Biochemist: The target is a GCN5-related N-acetyltransferase from Staphylococcus, possibly a single domain of it.
Target sequence: MENIEILIKKTPELTPEELVQIMIERVKVFVVEQNCPYQEIDEEDFNAEHVILKKDNQIAAYARLLKTEEDFRIGRVIVVKAYRKNKLGYQLMEIAIDALRKKDAEKSIKISAQEHLLKFYGSFGFKRISETYLEDNIPHVDMILEGK
Starting binder, a 66-residue minibinder and our first reference: QYEDEDEDEEDKEERKERLVESVNEDLDLLSELFYRFNGGLGLSDEEFAKLMKKFADALLEEIKKQ

Here is the predicted structure of the unmutated complex.
């Protein structure tokens, strides 16, 4: 087992270098790799919490956690290309879900998932709650993990 | 669909220009995130500029590879 450092920080708790590196990785994946020219860094980042898995002092996986009045949201789920064969996506999601359950186990968790990841998110118990829709020309579905 | 293999040079340049414009919009909001929290972090103008340049350079390099 390789050593993975886990950081969970709200935006104001990030160092300047951490914030820049998170945003580099997000824009690299969601804008450049996906050829999707949209504004990736958004207003929700001001009040977000960030789950960061690091290996060798580099970001290996990342997710953004949001809290609304009614639910939690997980988004911006990344496994950095060099680490995609190490099952870090499953570890990342388990850590993210556990962190939210510790805040309020009865609150549901919602995601707006790219359609091709339906089975991946389903493996954690998320269930589809919408028809397929396009977001920036990429097919998405809404999914929910119900509270306990 | 992998469109990049069949693009002509003009289409490729338009695609890259849209990506650059998108990166610039993200840079603006990243700058606002830093500005909002900079007073608690103590960054000088030089440190701030260096970090914004790091973001821009990393993403322009990725766009060049496309």
């Amino acid at each position: 087992m390789e050593n993975i450092e886990i950081l969970i920080k709200k935006t104001p708790e990030l160092t300047p270098e951490e914030l820049v590196q998170i945003m580099i990785e997000r824009v690299k994946v969601f804008v450049v790799e996906q050829n999707c020219p949209y504004q990736e860094i958004d207003e929700e980042d001001f009040n977000a919490e960030h789950v960061i898995l690091k290996k060798d002092n580099q970001i290996a996986a990342y997710a953004r956690l949001l809290k609304t009045e009614e639910d939690f949201r997980i988004g911006r789920v990344i496994v950095v290309k060099a680490y995609r064969k190490n099952k870090l996506g499953y570890q990342l999601m388990e850590i993210a879900i556990d962190a939210l359950r510790k805040k309020d186990a009865e609150k549901s968790i919602k995601i707006s998932a790219q359609e091709h990841l339906l089975k991946f998110y389903g493996s954690f118990g998320f269930k589809r709650i919408s028809e397929t829709y396009l977001e920036d020309n990429i097919p998405h579905v809404d999914m929910i993990l119900e509270g306990k | 669909q992998y469109e990049d293999e069949d693009e002509d040079e003009e289409d490729k340049e338009e695609r890259k220009e849209r990506l650059v414009e998108s990166v610039n919009e993200d840079l603006d909001l990243l700058s606002e995130l830093f500005y909002r929290f900079n007073g608690g972090l103590g960054l000088s103008d030089e440190e701030f500029a260096k970090l914004m340049k790091k973001f821009a350079d990393a993403l322009l390099e990725e766009i060049k590879k496309q």
Every structure and binding outcome we discuss comes from computational structure prediction, not from an experiment. The first candidate carries L59W, on the binder's helix 2. How does it fare?

Structural biologist: L59W is predicted to weaken binding by a large margin, so the reference stays as it is. L59 lies against the target's V27 and K28; W59 touches V27 and V31 instead. Elsewhere, binder S22 loses its hydrogen bond to the backbone of the target's Y38, and binder L19 loses N35. The large, rigid indole probably fits poorly here and may disturb the neighboring contacts.

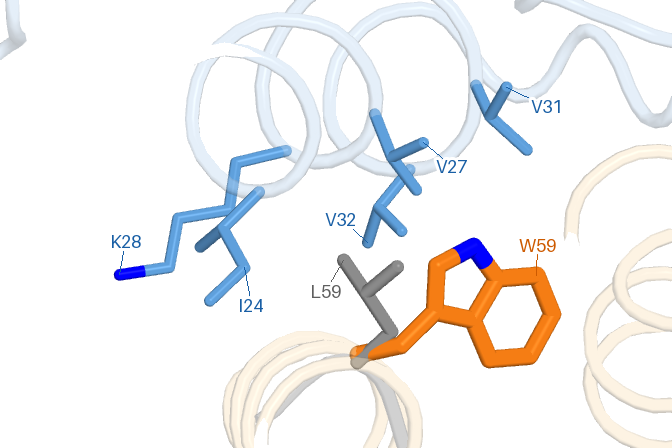
Close-up of L59W, with the old side chain in gray, the new one in orange and the target's I24, V27, K28, V31 and V32 in blue. Dashes in these pictures mark polar contacts in a single prediction; the text goes by what most predictions agree on, which may be fewer bonds.

Biochemist: Next, on the same helix, K54L+F55L. What happens with both replacements together?

Structural biologist: The pair is predicted to weaken binding greatly, and the reference is kept. In the reference, K54 only grazes the target's V20, Q21 and I24, while F55 fills a pocket lined by M23, I24, V27 and I41. The candidate's placement on the target is too uncertain for its new contacts to be read. Losing the aromatic ring may matter, but the two replacements can't be separated here.

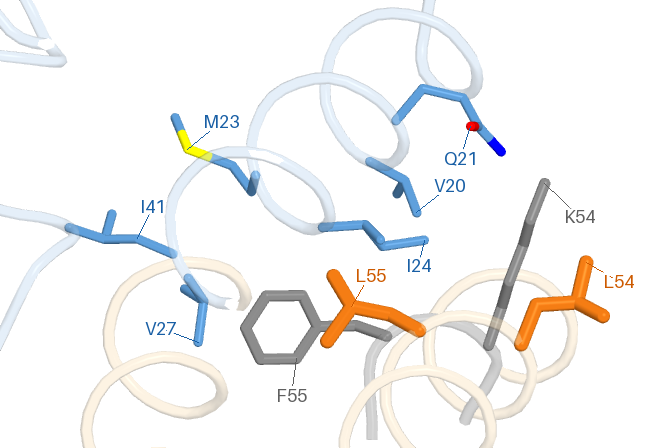
Close-up of K54L+F55L with the target's V20, Q21, M23, I24, V27 and I41.

Biochemist: Now L19M+F34L, both on helix 1. Does that pair change anything?

Structural biologist: Binding is predicted to stay about the same, so the reference doesn't change. L19 sits against the target's V31, N35 and P37; M19 touches V32 and N35. At position 34, leucine keeps all of phenylalanine's partners: P16, L19 and V20. Both replacements are still apolar, which probably explains the small effect.

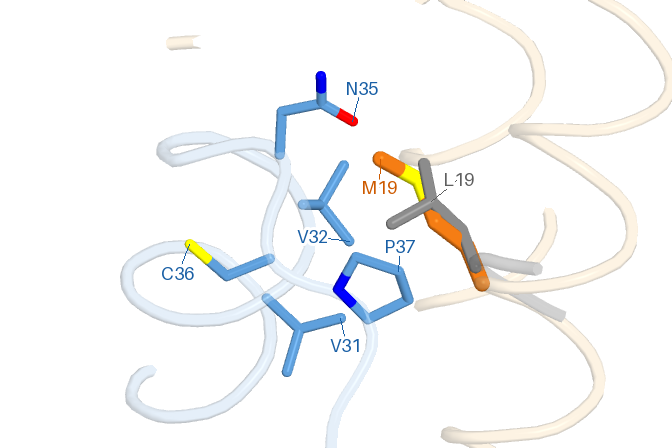
Close-up of L19M with the target's V31, V32, N35, C36 and P37.

Biochemist: What about L51A, on helix 2?

Structural biologist: It is predicted to leave binding roughly level, and the reference carries on. L51 packs against the target's P16 and V20, whereas A51 only brushes V20. Binder K54 now leans on V20 as well, which may make up for some of the lost surface.

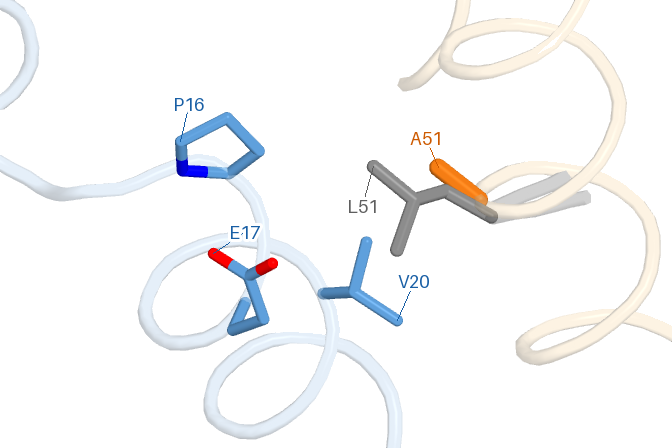
Close-up of L51A with the target's P16, E17 and V20.

Biochemist: The next candidate is L41F, near the end of helix 1. What does the ring do?

Structural biologist: L41F is predicted to strengthen binding, and it becomes the new reference. L41 touches only P16 of the target; F41 reaches P12, P16 and L19. The larger apolar side chain likely covers more of this greasy patch. In the same model, binder R36 forms a salt bridge with the target's E43, and binder L29 loses its contact with D42.

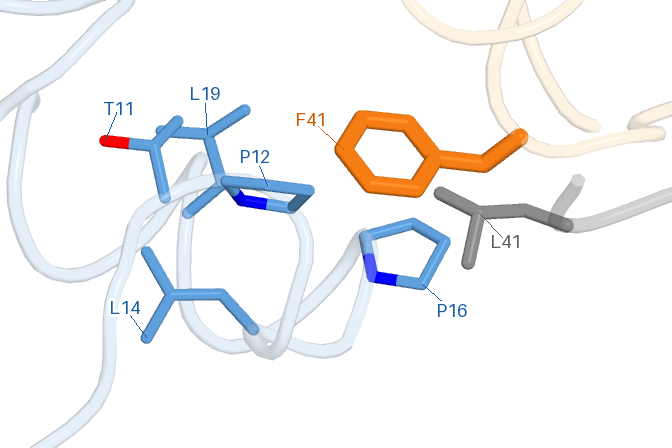
Close-up of L41F with the target's T11, P12, L14, P16 and L19.

Biochemist: With F41 in place, consider L33F, also on helix 1.

Structural biologist: No real change in binding is predicted, so the L41F design remains the reference. L33 packs on the target's D45 and F46, and F33 keeps both while adding I41. Binder K54 also gains a hydrogen bond to the target's Q21. These extra contacts bring no predicted benefit, and the contacts don't explain why.

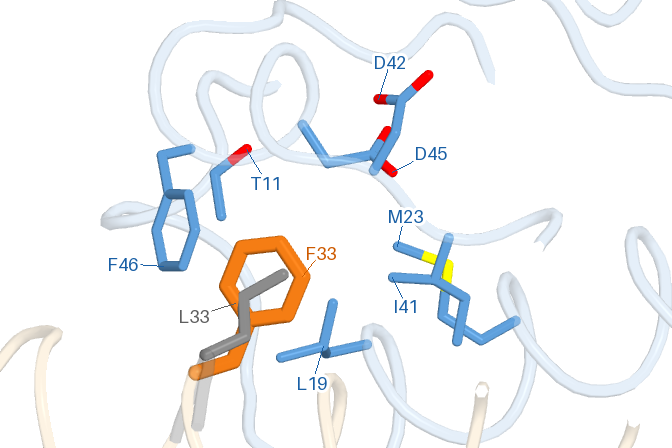
Close-up of L33F with the target's T11, L19, M23, I41, D42, D45 and F46.

Biochemist: One turn back along helix 1 is L29. How does L29M do?

Structural biologist: It is predicted to strengthen binding, and it joins L41F in the reference. L29 touches only the target's I41 in the previous reference; M29 meets I41, D42 and F46. Methionine's long, flexible, apolar chain probably suits this surface. The gain comes even though binder R36 loses its salt bridge with E43 and binder L51 its contact with E17.

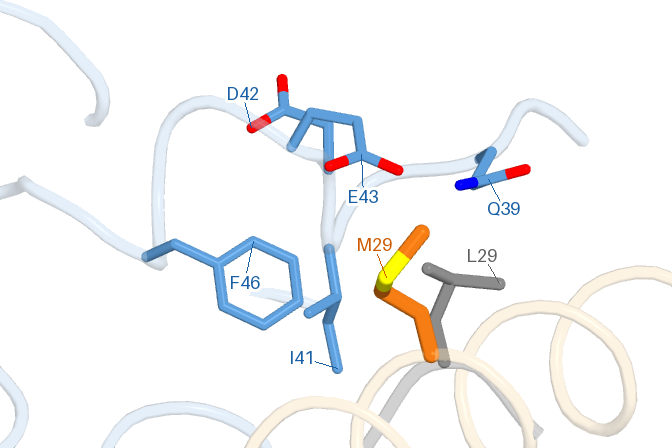
Close-up of L29M with the target's Q39, I41, D42, E43 and F46.

Biochemist: Then E62H, toward the end of helix 2, where charge could matter.

Structural biologist: E62H is predicted to leave binding about where it was, and the reference is retained. E62 lies along the target's K28 and V32 with its negative charge close to E33, an unfavorable pairing. H62 keeps K28 and V32 and hydrogen-bonds to E33. Relief from the like charge may be offset by the loss of a negative charge beside K28.

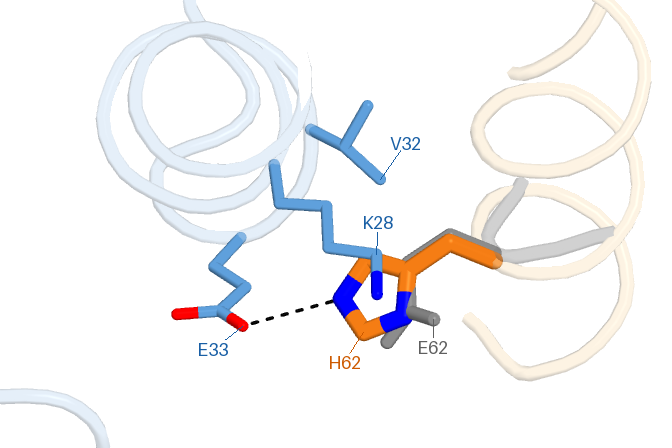
Close-up of E62H with the target's K28, V32 and E33.

Biochemist: Back to position 19 on helix 1, this time with L19R.

Structural biologist: Here binding is predicted to weaken severely, so L19 stays in the reference. L19 packs on the target's V31 and N35. R19 instead hydrogen-bonds to N35 and to the backbone of V32, and the packing on V31 is gone. A charged side chain is probably a poor substitute for an apolar one here, even with new hydrogen bonds.

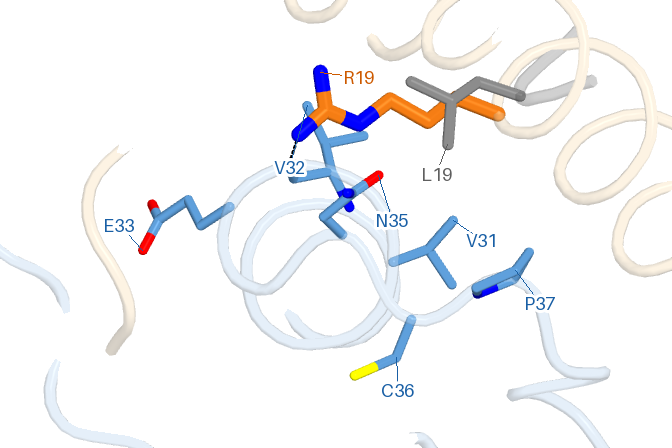
Close-up of L19R with the target's V31, V32, E33, N35, C36 and P37.

Biochemist: And I63Y, near the binder's C-terminus?

Structural biologist: I63Y is also predicted to weaken binding by a wide margin, and the reference holds. I63 packs against the target's V32, which Y63 hardly meets. The bulkier, partly polar ring may not fit this spot. Binder L19 also loses N35, while binder E25 gains Q39 and M29 gains E43. These modest shifts don't fully account for so large a drop.

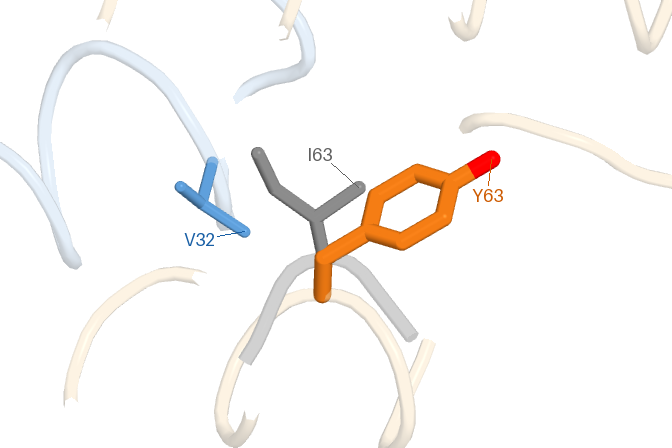
Close-up of I63Y with the target's V32.

Biochemist: Position 29 now carries methionine. What if it becomes tyrosine, M29Y?

Structural biologist: Predicted binding is about equal, so M29 is kept. M29 touches the target's I41, D42 and F46; Y29 holds those, adds Q39 and E43, and hydrogen-bonds to E43. The site seems to accept either a flexible apolar chain or an aromatic ring with a polar tip, and the added contacts bring no predicted gain.

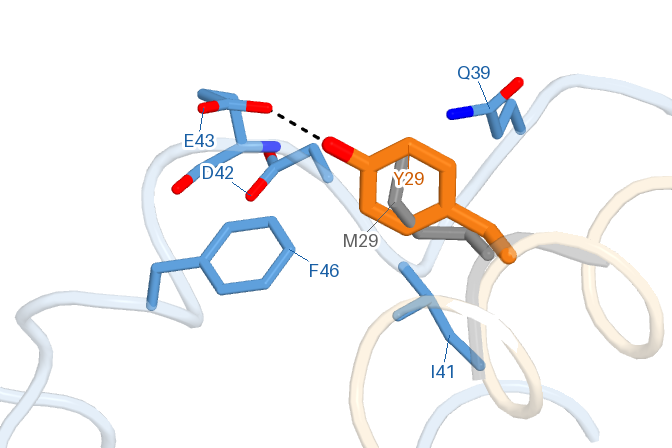
Close-up of M29Y with the target's Q39, I41, D42, E43 and F46.

Biochemist: F34T puts a small, partly polar side chain on helix 1. How is that received?

Structural biologist: It is predicted to make little difference to binding, and the reference keeps F34. F34 packs on the target's P16, L19 and V20, while T34 only skims the same three. Binder L51 picks up E17 and L59 picks up I24, which may compensate in part.

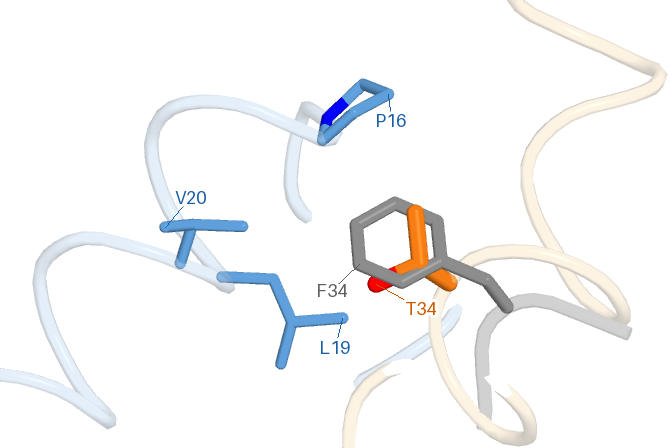
Close-up of F34T with the target's P16, L19 and V20.

Biochemist: Now a pair on helix 1: E32R+G40V.

Structural biologist: Together they are predicted to strengthen binding, and both enter the reference. E32 barely reaches the target's F46, whereas R32 forms a salt bridge with E43. G40 has no steady contact with the target, and V40 just grazes P12. The new opposite-charge pairing is a plausible source of the gain, but no candidate tests either replacement alone, so the credit stays shared.

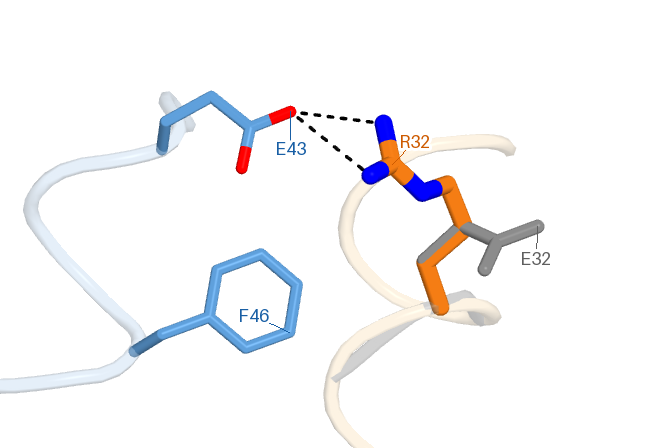
Close-up of E32R with the target's E43 and F46.

Biochemist: Return to position 59 on helix 2, with L59M.

Structural biologist: L59M is predicted to leave binding essentially unchanged, so L59 remains. The leucine packs on the target's V27 and K28; M59 keeps both and adds I24. Meanwhile, binder L30 loses its contact with L19 of the target. Methionine is flexible and close to leucine in size, so it probably fits without much disturbance.

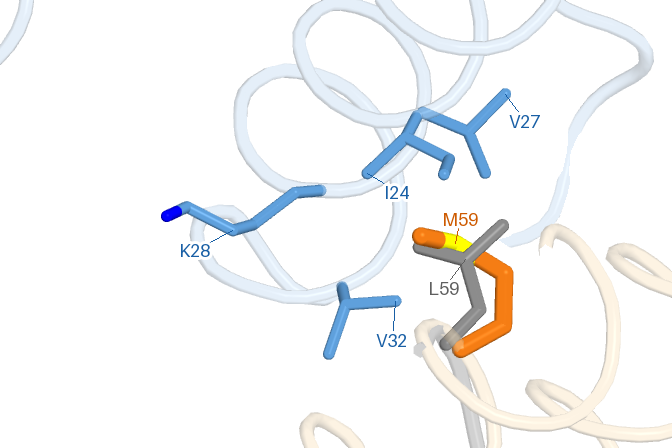
Close-up of L59M with the target's I24, V27, K28 and V32.

Biochemist: What about a polar side chain at the same place, L59Q?

Structural biologist: Again, binding is predicted to hold about level, and the reference is unaltered. Q59 still packs on the target's V27 and hydrogen-bonds to the backbone of I24 and K28. Those bonds may pay for the lost apolar contact. Binder Q66 also hydrogen-bonds to the backbone of V32, while L30 again loses L19.

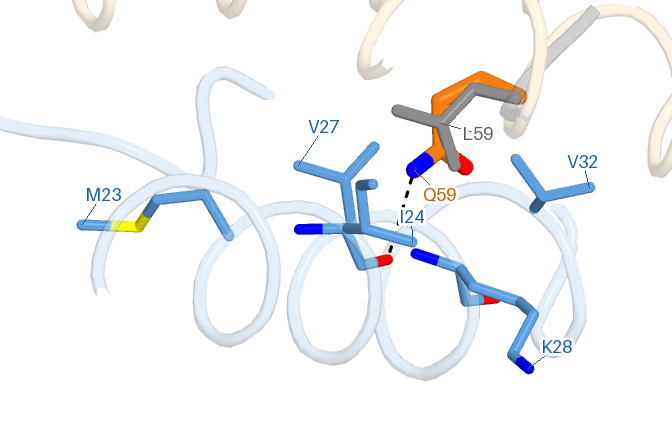
Close-up of L59Q with the target's M23, I24, V27, K28 and V32.

Biochemist: Next come D26N+L33I, two replacements on helix 1.

Structural biologist: The pair is predicted to have little effect on binding, so neither is adopted. D26 packs on the target's V27, Q39, E40 and I41 and hydrogen-bonds to the backbone of E40 and I41. N26 keeps all of that and adds hydrogen bonds to Q39 and to the backbone of Y38. I33 retains F46 but gives up D45. A gain at one position could be hiding a loss at the other; the pair alone can't tell us.

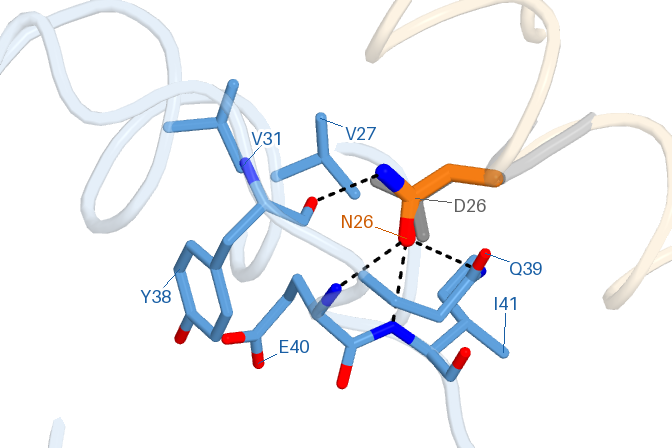
Close-up of D26N with the target's V27, V31, Y38, Q39, E40 and I41.

Biochemist: F55 was last replaced along with K54. How does F55V behave by itself?

Structural biologist: F55V is predicted to keep binding about the same, and F55 stays in the reference. The phenylalanine packs on the target's M23, I24, V27 and I41; V55 touches only V20 and I24. Binder L51 also loses P16. The contacts don't explain why so much lost packing costs so little. It does suggest that the ring isn't strictly required.

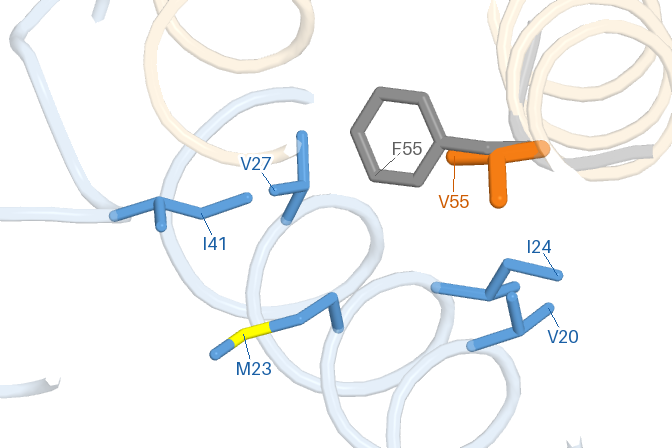
Close-up of F55V with the target's V20, M23, I24, V27 and I41.

Biochemist: The last candidate is L43N+L51P, with one replacement in the loop and one in helix 2.

Structural biologist: This pair is predicted to weaken binding, so the reference stands. L43 packs on the target's P16, and N43 has no steady contact. L51 packs on P16, E17 and V20, while P51 keeps only V20. Proline also tends to disrupt helices, which may add to the loss of apolar contact, though the two effects can't be divided.

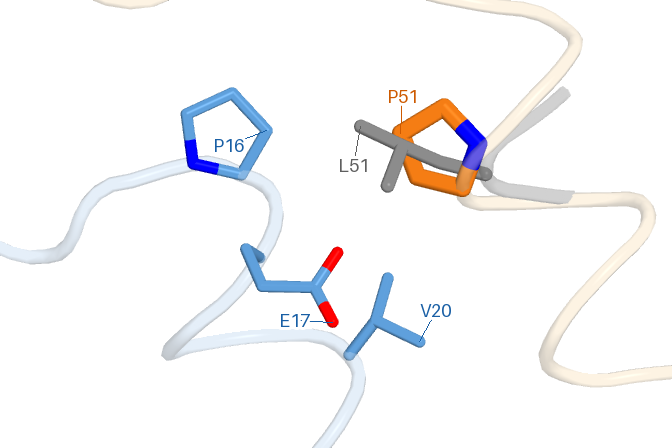
Close-up of L51P with the target's P16, E17 and V20.

Biochemist: So which design finishes as the overall best?

Structural biologist: The one carrying L41F, L29M and E32R+G40V. It is predicted to bind far more strongly than the starting design.
Final binder sequence: QYEDEDEDEEDKEERKERLVESVNEDLDMLSRLFYRFNGVFGLSDEEFAKLMKKFADALLEEIKKQ

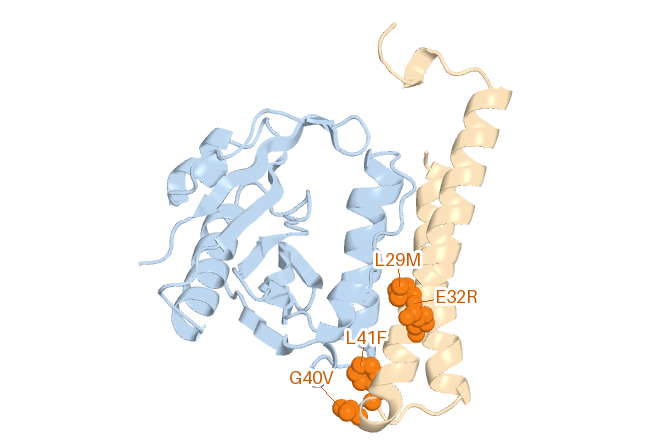
The whole final complex, with the target in pale blue, the binder in pale orange and the side chains that differ from the start as orange spheres.

Biochemist: What, then, does this target want from a binder?

Structural biologist: The predictions favor two helices with an apolar face against the target's P12, P16, L19, V20, M23, I24, V27, V31 and V32. Position 41 favors a large aromatic side chain. Position 29 favors methionine over leucine, with tyrosine about as good as methionine. Position 19 should stay apolar: arginine is heavily penalized, while methionine is tolerated alongside F34L.

Position 59 accepts leucine, methionine or glutamine, but not tryptophan. Position 63 favors isoleucine over tyrosine. Positions 34 and 55 are more forgiving than their contacts suggest, though K54L+F55L is best avoided. Alanine is tolerated at 51; proline there, combined with L43N, is not favored.

For charge, arginine at 32 facing the target's E43 looks useful, with the caveat that it came with G40V. D26 offers hydrogen bonds to the backbone of E40 and I41, and asparagine can make them too. In short, the predictions favor keeping the core contacts apolar, matching the acidic edge with positive charge, and avoiding bulk where the fit is tight.